The target is a bacterial acyl-CoA-binding protein: MSDLASLFQTAQDEVVKLNDAPDVQTKLKLYALFKQASEGDVSGDRPGAINFVAQAKYDAWAKLKGVSSDGAKQQYIDLVEELKRNDS

The starting antibody Fv, with each chain numbered sequentially (H: heavy, L: light, target residues unprefixed): VH: EVQLVESGGGVVQPGGSLRLSCVASGFTFSISQMNWVRQAPGKGLEWVAFVIELNNKQYYAESVRGRFTISRDDSKNTVFLQMDSLRPEDTAIYYCAKDEEDLSSPDSDSLEQHWGQGTLVTVSS VL: QSALTQPASVSGSPGQSITISCTGTSSDVGDLDSVSWYRQHPGEAPKAIIFDVNRRPSGISNRFSGSKFGNTASLTISGLQAEDEADYYCAADSADGFNLFGGGTKVTVL

Backbone model:
């Protein structure tokens, strides 16, 4: 397991232990970075407008199109470290 | 780890009011919805109300519309169900359920859901 | 009458497979691609065992599987065991966006 992969796994373990829940936009960013790191660029059709949650998830992931798996892992790690610094 | 705890149930007369609370602890991440589900004695499950966390949109079963109000504490992790004009048919165990986004796996775990143990509401003369 | 129809009961012997159906009407049921299944033992809160037709949450045995065909979703329990004796509910979104439960199926292990 590479150092980056190990750090990414550690960040995943730590984000669920935060005392303060992230706000909705930060949750969407974490989701999108995870999907980009794990599955690459967004796939499938954009969900219809009536499904607001599915659209928000799709759009957040789509913003990361072209970001490499390693790039997404690093951004995820950095975001979790920022959340930890601001955690109560 | 993650727990949902309902409170506020009890015995009331028809026409009375109760306020249920659901407090989440151990962190849950959700951008979809918080739910109240009820089960009358010896009966099946019925979705009562939910709020979509992403946009605070609220939904109610027809049987409770105009009488029940779902709300969230803006500070964190608490959902309320205000129940007014209670009727005997509202007698049930009321469960709170919360979806959680699993930020550690891209597959099936992103849909984990947590349920509390329920709080009993009895409406009788 | 529920817009999601389940059999009232299903029974099987230990080691057998059983299947529980969940059939929606087209006018009241939204998309069965979001079908979920819940197990409830007596005196306990429900527990999700299948999401999105065929996805198992962590900790749910691979003896539980889901499928759909047409307007019917199915839960299959293979290798039936005594602890599988419980009530089982399907759930799906209504056409109006409001959640619906089926009427429930009592599973008896003979």

All structures and binding effects described here were predicted by computation, and none was measured.

## Step 1: H:N55S/E101Y/L103Y/P106L

In the starting design, H:E101 formed a salt bridge with K57 and H:L103 rested against Y31, while H:N55 grazed F52 and H:P106 grazed F34. When these four edits were introduced, the predicted verdict for binding was impairment, so the starting design remained the current lead. The variant could not be placed reliably on the target, leaving the cause unclear.

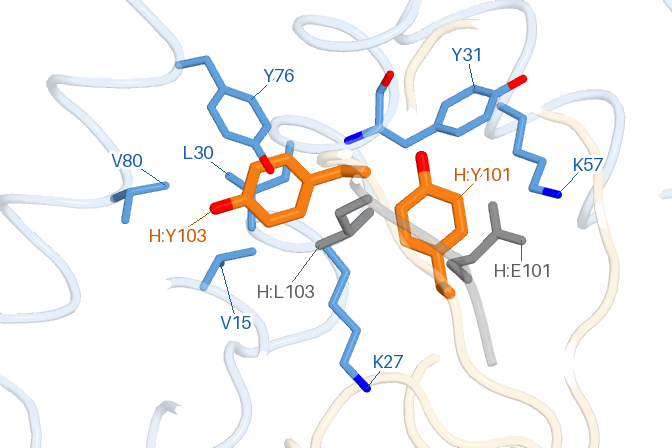
H:L103Y/E101Y overlaid on the earlier pose near Y31 and K57, with old side chains gray, new ones orange and target residues blue. Each close-up shows one of several predicted models, with close polar atoms joined by dashes; the text goes by what most predictions agree on, which may be fewer bonds.

## Step 2: H:F27E/F29H/L103F/P106N

H:F27 lay against L18, D20 and A21, and H:F29 against V15, A21, P22 and K27; H:L103 and H:P106 sat as before. These edits produced essentially unaltered predicted binding and were dropped. H:E27 had no stable contact, but H:H29 hydrogen-bonded to the V16 backbone, H:F103 met V15, K27 and L30, and H:N106 engaged F34 and K35. Gains and losses may have cancelled.

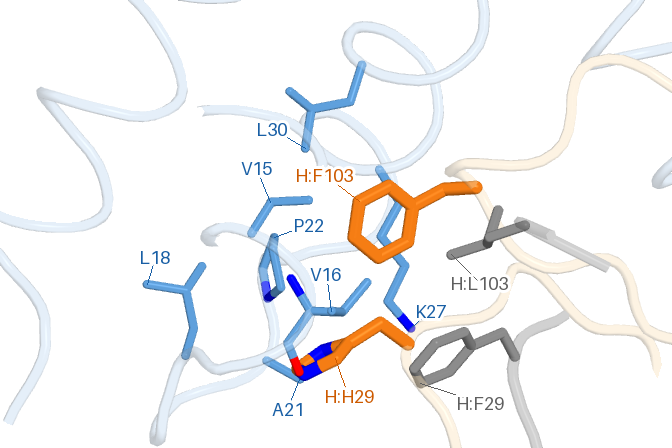
H:L103F/F29H near V15, V16, K27 and L30, with the old binder overlaid on the new pose.

## Step 3: H:S104H

H:S104, in CDR-H3, only brushed Q12. All told, the H:S104H variant was predicted to bind more strongly, and it became the current lead. The histidine packed against Q12 and F34 and hydrogen-bonded to Y76. Its ring, offering both a flat face and polar nitrogens, probably bridged a gap that serine was too short to span.

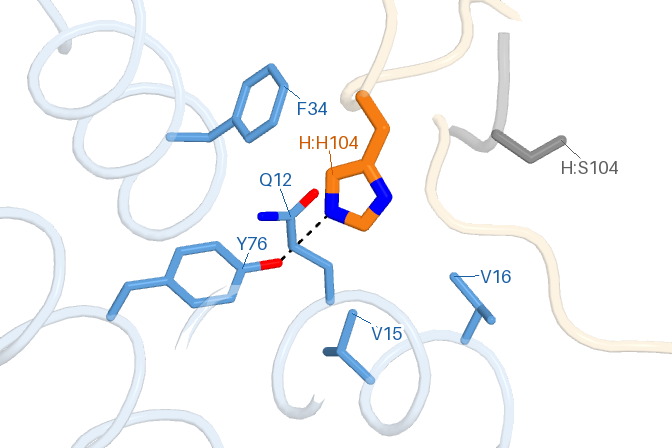
H:S104H near Q12, F34 and Y76, with the old binder overlaid on the new pose.

## Step 4: H:I52L/P106Q

H:I52 skimmed V53, and the backbone of H:P106 now hydrogen-bonded to K35. With both edits in place, modelled binding rose, and they were kept. H:L52 settled against F52 and H:Q106 against F34. Leucine branches farther from the backbone than isoleucine, which may have suited the F52 ring, but either edit could have been responsible.

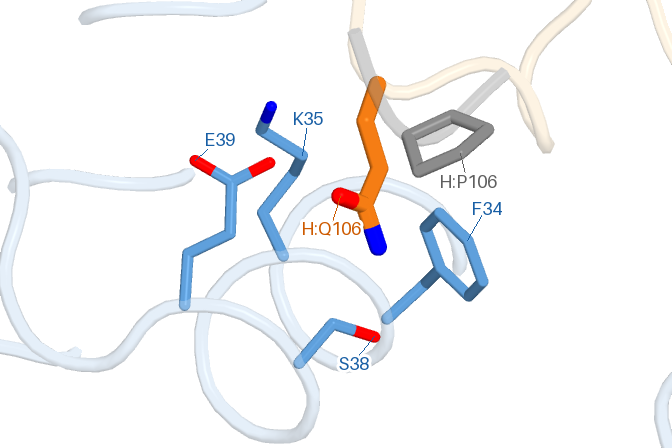
H:P106Q beside F34 and K35.

## Step 5: H:E101Y/S108P and L:R55K/D93R

H:E101 touched V53 and paired with K57, while the other three residues had no steady target partner. The combination was a predicted gain for binding and became the current lead. H:Y101 kept the V53 contact without the salt bridge, and H:P108 touched Y58 and hydrogen-bonded through its backbone to K57. L:R93 lay along I50 and F52 and hydrogen-bonded to the I50 backbone, while L:K55 stayed unengaged. The broader interface plausibly outweighed the lost charge pair.

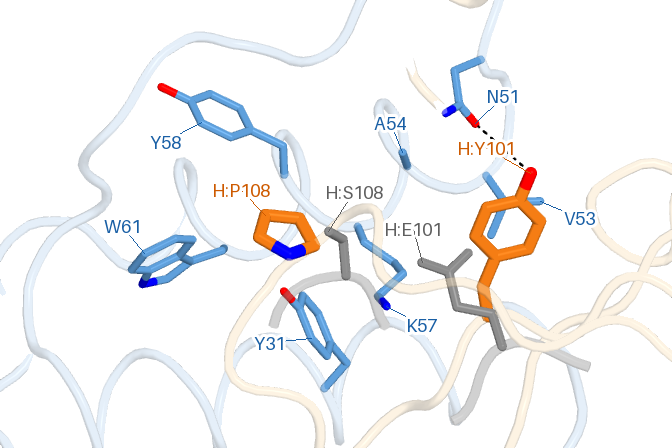
H:E101Y/S108P near V53, K57 and Y58.

## Step 6: H:E53M

H:E53, in CDR-H2, touched V24 and formed a salt bridge with K27. When methionine was introduced, the computed verdict was severe impairment, and the edit was discarded. H:M53 merely grazed V24, and H:H104 lost F34 and Y76. An uncharged side chain cannot replace a salt bridge, and this one may have steadied the wider interface.

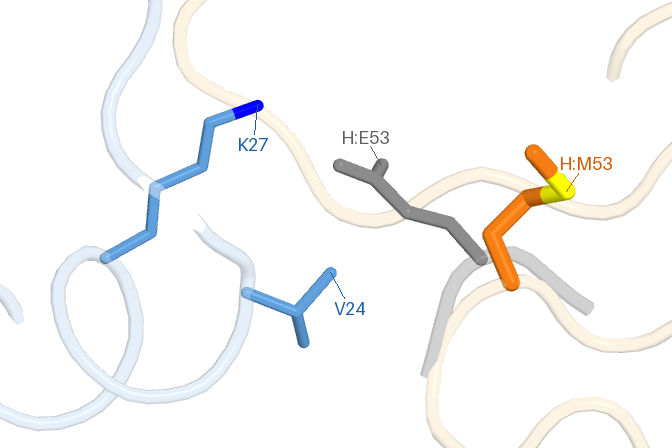
H:E53M beside V24 and K27.

## Step 7: H:Q33E and L:D96S

Neither H:Q33 nor L:D96 contacted the target consistently. What the pair of edits produced was tighter predicted binding, and both joined the current lead. H:E33 only skimmed F52 and V53, and L:S96 found no steady partner, so the contacts did not explain the gain.

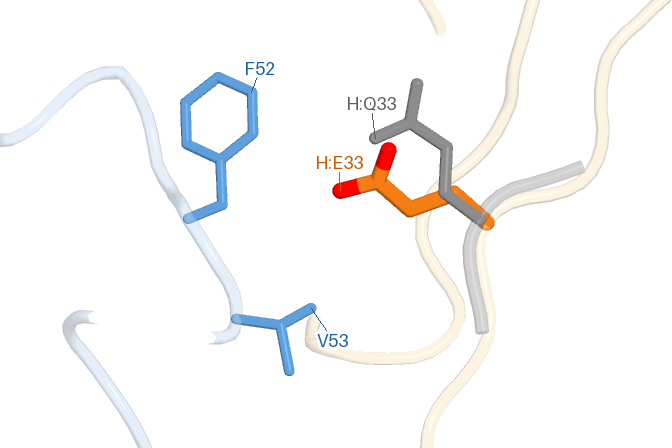
H:Q33E near F52 and V53.

## Step 8: H:L54I/D109Y and L:S34E/A95Y

H:L54 packed against F52 and A56. The others made glancing contacts: H:D109 with A54, L:S34 with I50 and N51, and L:A95 with I50. Overall, the variant was predicted to bind far more weakly and was set aside. No dependable pose emerged, and no single edit could be blamed.

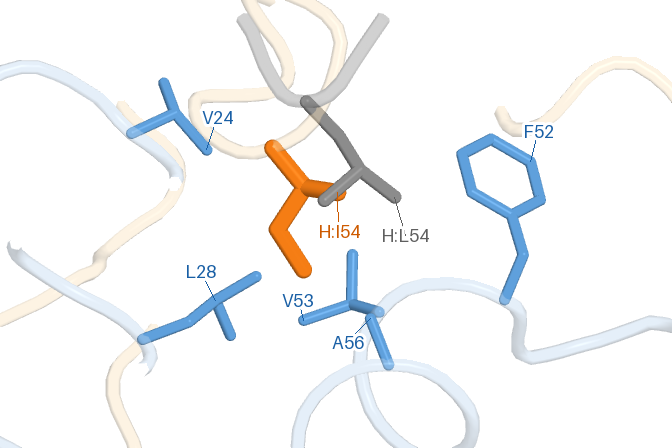
H:L54I near F52, V53 and A56.

## Step 9: H:S30R/S105A

The H:S30 backbone hydrogen-bonded to K27, while H:S105 lightly touched Y31, F34, K35 and K57. With these edits in place, computed binding fell sharply, and the current lead stood. H:R30 preserved the backbone bond, but H:A105 disengaged, H:I31 lost K27 and V53, and H:H104 lost F34. The cost may have come from unsettling these neighbours.

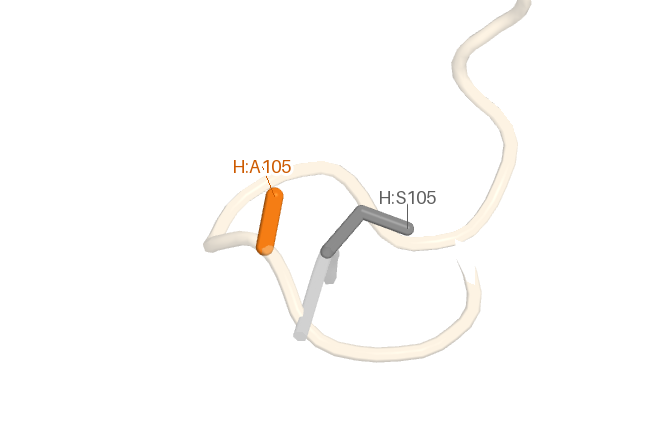
H:S105A, with the old binder overlaid on the new pose.

## Step 10: H:L54K/L103I/P108G and L:S34Q

H:L54 rested on F52 and A56, and H:L103 on K27, Y31 and K57; the H:P108 backbone bonded to K57, and L:S34 brushed I50 and N51. The set was a large predicted loss for binding and was rejected. Its pose was uncertain, though a charge on a hydrophobic patch and a flexible glycine replacing proline were both plausible liabilities.

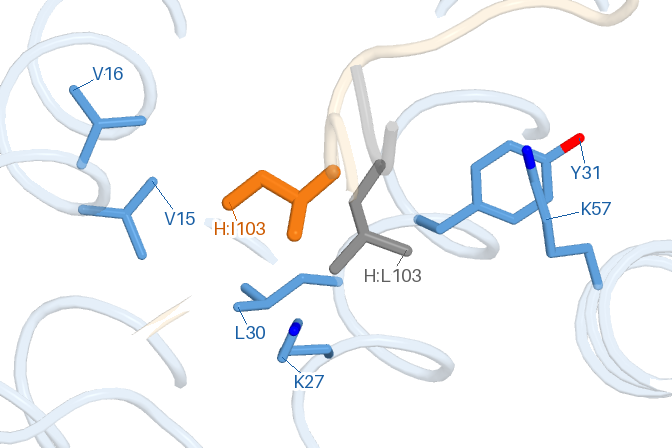
H:L103I near K27, Y31 and K57.

## Step 11: H:S30D/L52Y/Y101F and L:R93Y

All four original residues held contacts: H:S30 with K27, H:L52 with F52, H:Y101 with V53, and L:R93 with I50 and F52. Once they were replaced, the predicted verdict was heavy impairment, and nothing was kept. Without a trustworthy pose, crowding of F52 by two new tyrosines remained only a guess.

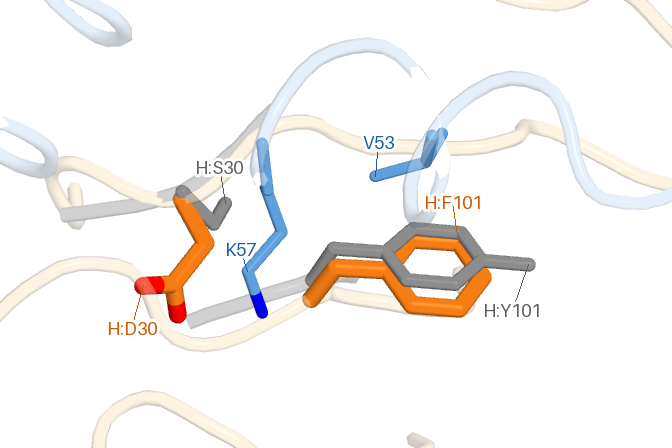
H:Y101F/S30D, shown with V53 and K57.

## Step 12: H:Y101S/Q106D

H:Y101 leaned on V53, and the H:Q106 backbone hydrogen-bonded to K35. These edits left modelled binding about the same, and the current lead was retained. H:S101 still touched V53 and added a hydrogen bond to K57. H:D106 kept the backbone bond but brought its negative charge near E39. Either both positions were tolerant, or the new bond offset the repulsion.

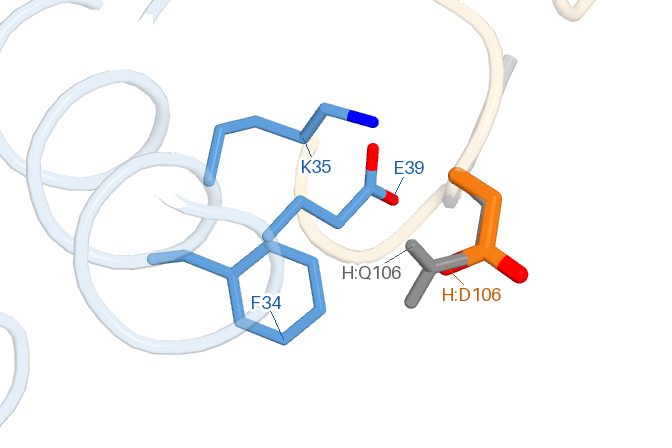
H:Q106D near F34, K35 and E39.

## Step 13: H:L54P/Y101L

H:L54 covered F52 and A56, and H:Y101 covered V53. All told, this variant was expected to bind much more weakly and went no further. It had no reliable pose. Proline restricts the backbone and may have distorted CDR-H2, although its effect was not isolated.

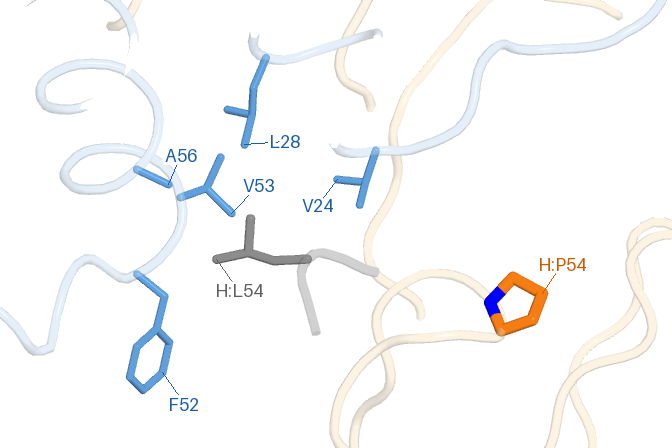
H:L54P overlaid on the earlier pose near F52 and A56.

## Step 14: L:S34L/G97R

L:S34 sat just within reach of I50 and N51, as L:G97 did of F52. With both edits in place, predicted binding fell, so neither was adopted. L:L34 packed against I50 and N51, while L:R97 found no lasting partner. The contacts did not account for the decline, a reminder that extra packing need not help.

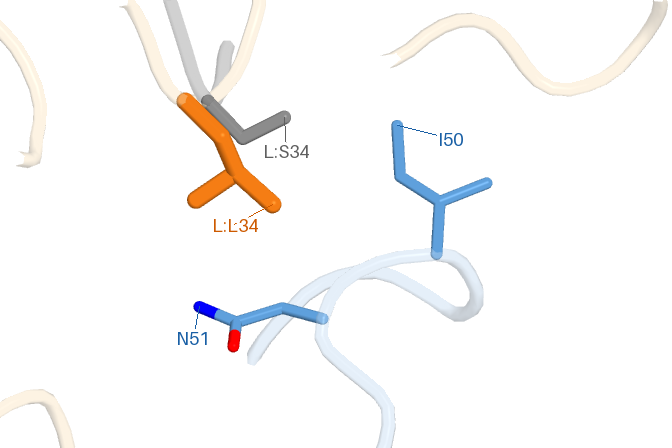
L:S34L beside I50 and N51.

## Step 15: H:S105M

H:S105 lay loosely among Y31, F34, K35 and K57. H:S105M was a loss for computed binding and was dropped. Methionine packed against F34, but H:H104 lost that contact, and H:I31 lost V24 and K27. Since alanine here had also accompanied a decline, serine's combination of small size and polarity may have mattered.

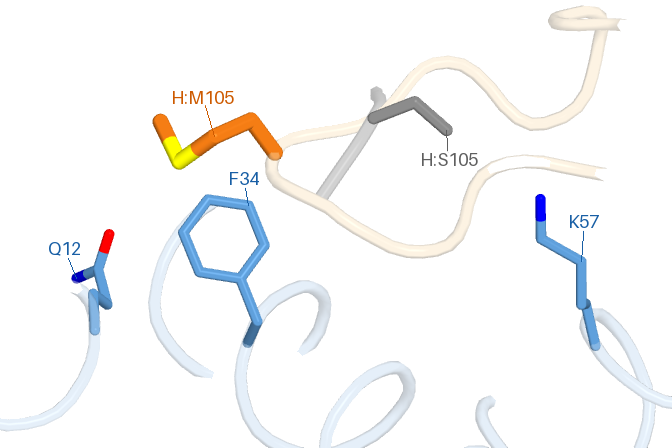
H:S105M near Q12, F34 and K57.

## Step 16: H:E53R/L103F

H:E53 paired with K27, and H:L103 nestled among K27, Y31 and K57. When both were replaced, the modelled verdict was severe impairment, leaving the current lead unchanged. H:F103 kept the same partners, but H:R53 only brushed V24, and the pose shifted. Placing a positive charge where K27 had met a negative one was the likelier cause.

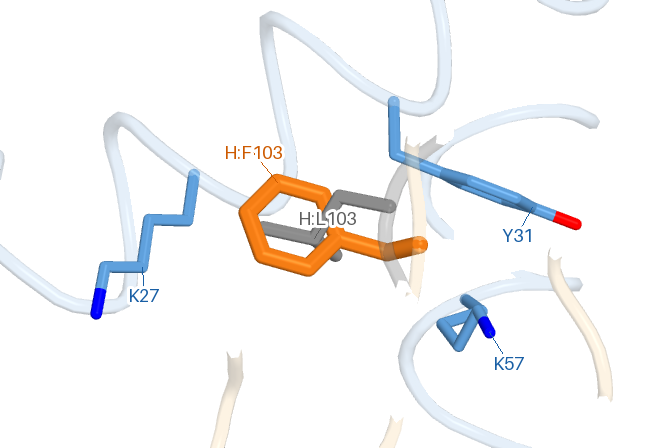
H:L103F among K27, Y31 and K57.

## Step 17: H:E53Q/L54M

H:E53 supplied the K27 salt bridge, next to H:L54 on F52 and A56. The two edits produced far weaker predicted binding and were discarded. H:M54 retained both contacts and added V53, while H:Q53 touched V24 without the salt bridge, and H:H104 lost F34 and Y76. Glutamine resembles glutamate in shape, so, alongside step 6, this pointed to the missing charge.

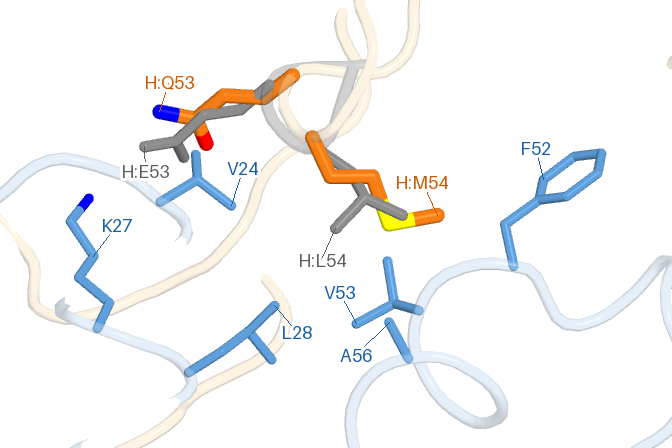
H:E53Q/L54M near V24, K27, F52 and A56.

## Step 18: H:E33I

H:E33, in CDR-H1, made only marginal contact with F52 and V53. The H:E33I variant was predicted to bind far more weakly and was not kept. Isoleucine packed against V53, but H:F29 lost V16, H:L54 lost F52 and H:H104 lost F34. Glutamate may have helped indirectly, through loop positioning or longer-range attraction to the target's lysines.

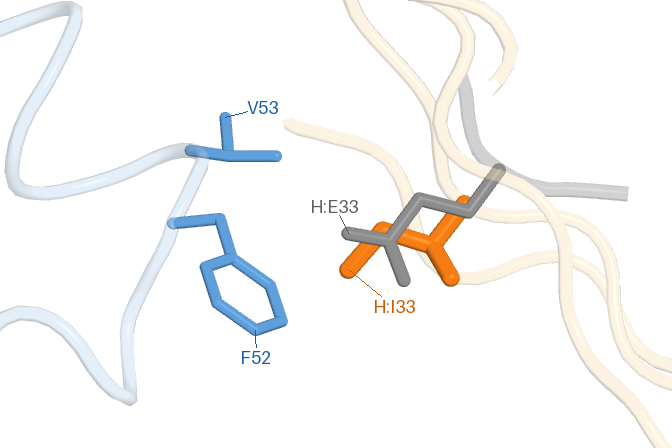
H:E33I beside F52 and V53.

## The resulting design and its lessons

The best design was the lead from step 7, predicted to bind far better than the start, with a confidently modelled interface. It carried H:Q33E/I52L/E101Y/S104H/P106Q/S108P and L:R55K/D93R/D96S.

Its sequence: VH: EVQLVESGGGVVQPGGSLRLSCVASGFTFSISEMNWVRQAPGKGLEWVAFVLELNNKQYYAESVRGRFTISRDDSKNTVFLQMDSLRPEDTAIYYCAKDEYDLHSQDPDSLEQHWGQGTLVTVSS VL: QSALTQPASVSGSPGQSITISCTGTSSDVGDLDSVSWYRQHPGEAPKAIIFDVNKRPSGISNRFSGSKFGNTASLTISGLQAEDEADYYCAARSASGFNLFGGGTKVTVL

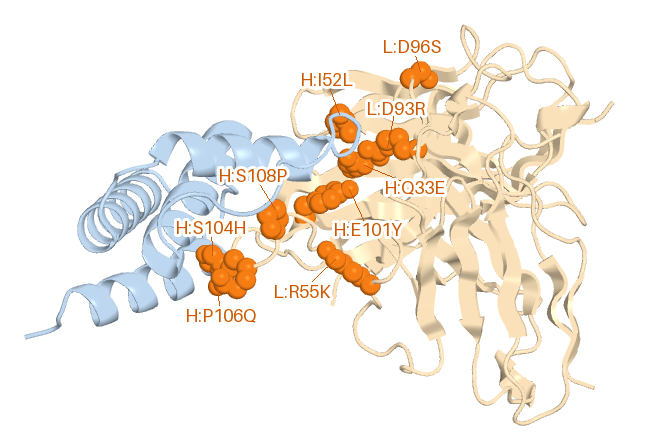
The final complex, with the target pale blue, the binder pale orange and side chains that differ from the start as orange spheres.

The predictions favored an acidic side chain at H:53 facing K27, and a histidine at H:104 reaching Q12, F34 and Y76. Around the hydrophobic I50, F52, V53 and A56, they favored leucines at H:52 and H:54, the ring of H:Y59 and the long arginine at L:93, though these contributions were not separated. Nonpolar H:F29, H:I31 and H:L103 covered the helical surface around V15, L28 and Y31. Backbone hydrogen bonds completed the interface, from H:S30 to K27, H:Q106 to K35, and H:D102 and H:P108 to K57. H:101 appeared more tolerant, reaching V53 as either tyrosine or serine.

The predictions also favored keeping glutamate at H:33 and serine at H:105, despite their faint contacts. They disfavored neutralizing or reversing the charge at H:53, and adding hydrophobic contacts at the expense of existing ones, especially that between H:H104 and F34.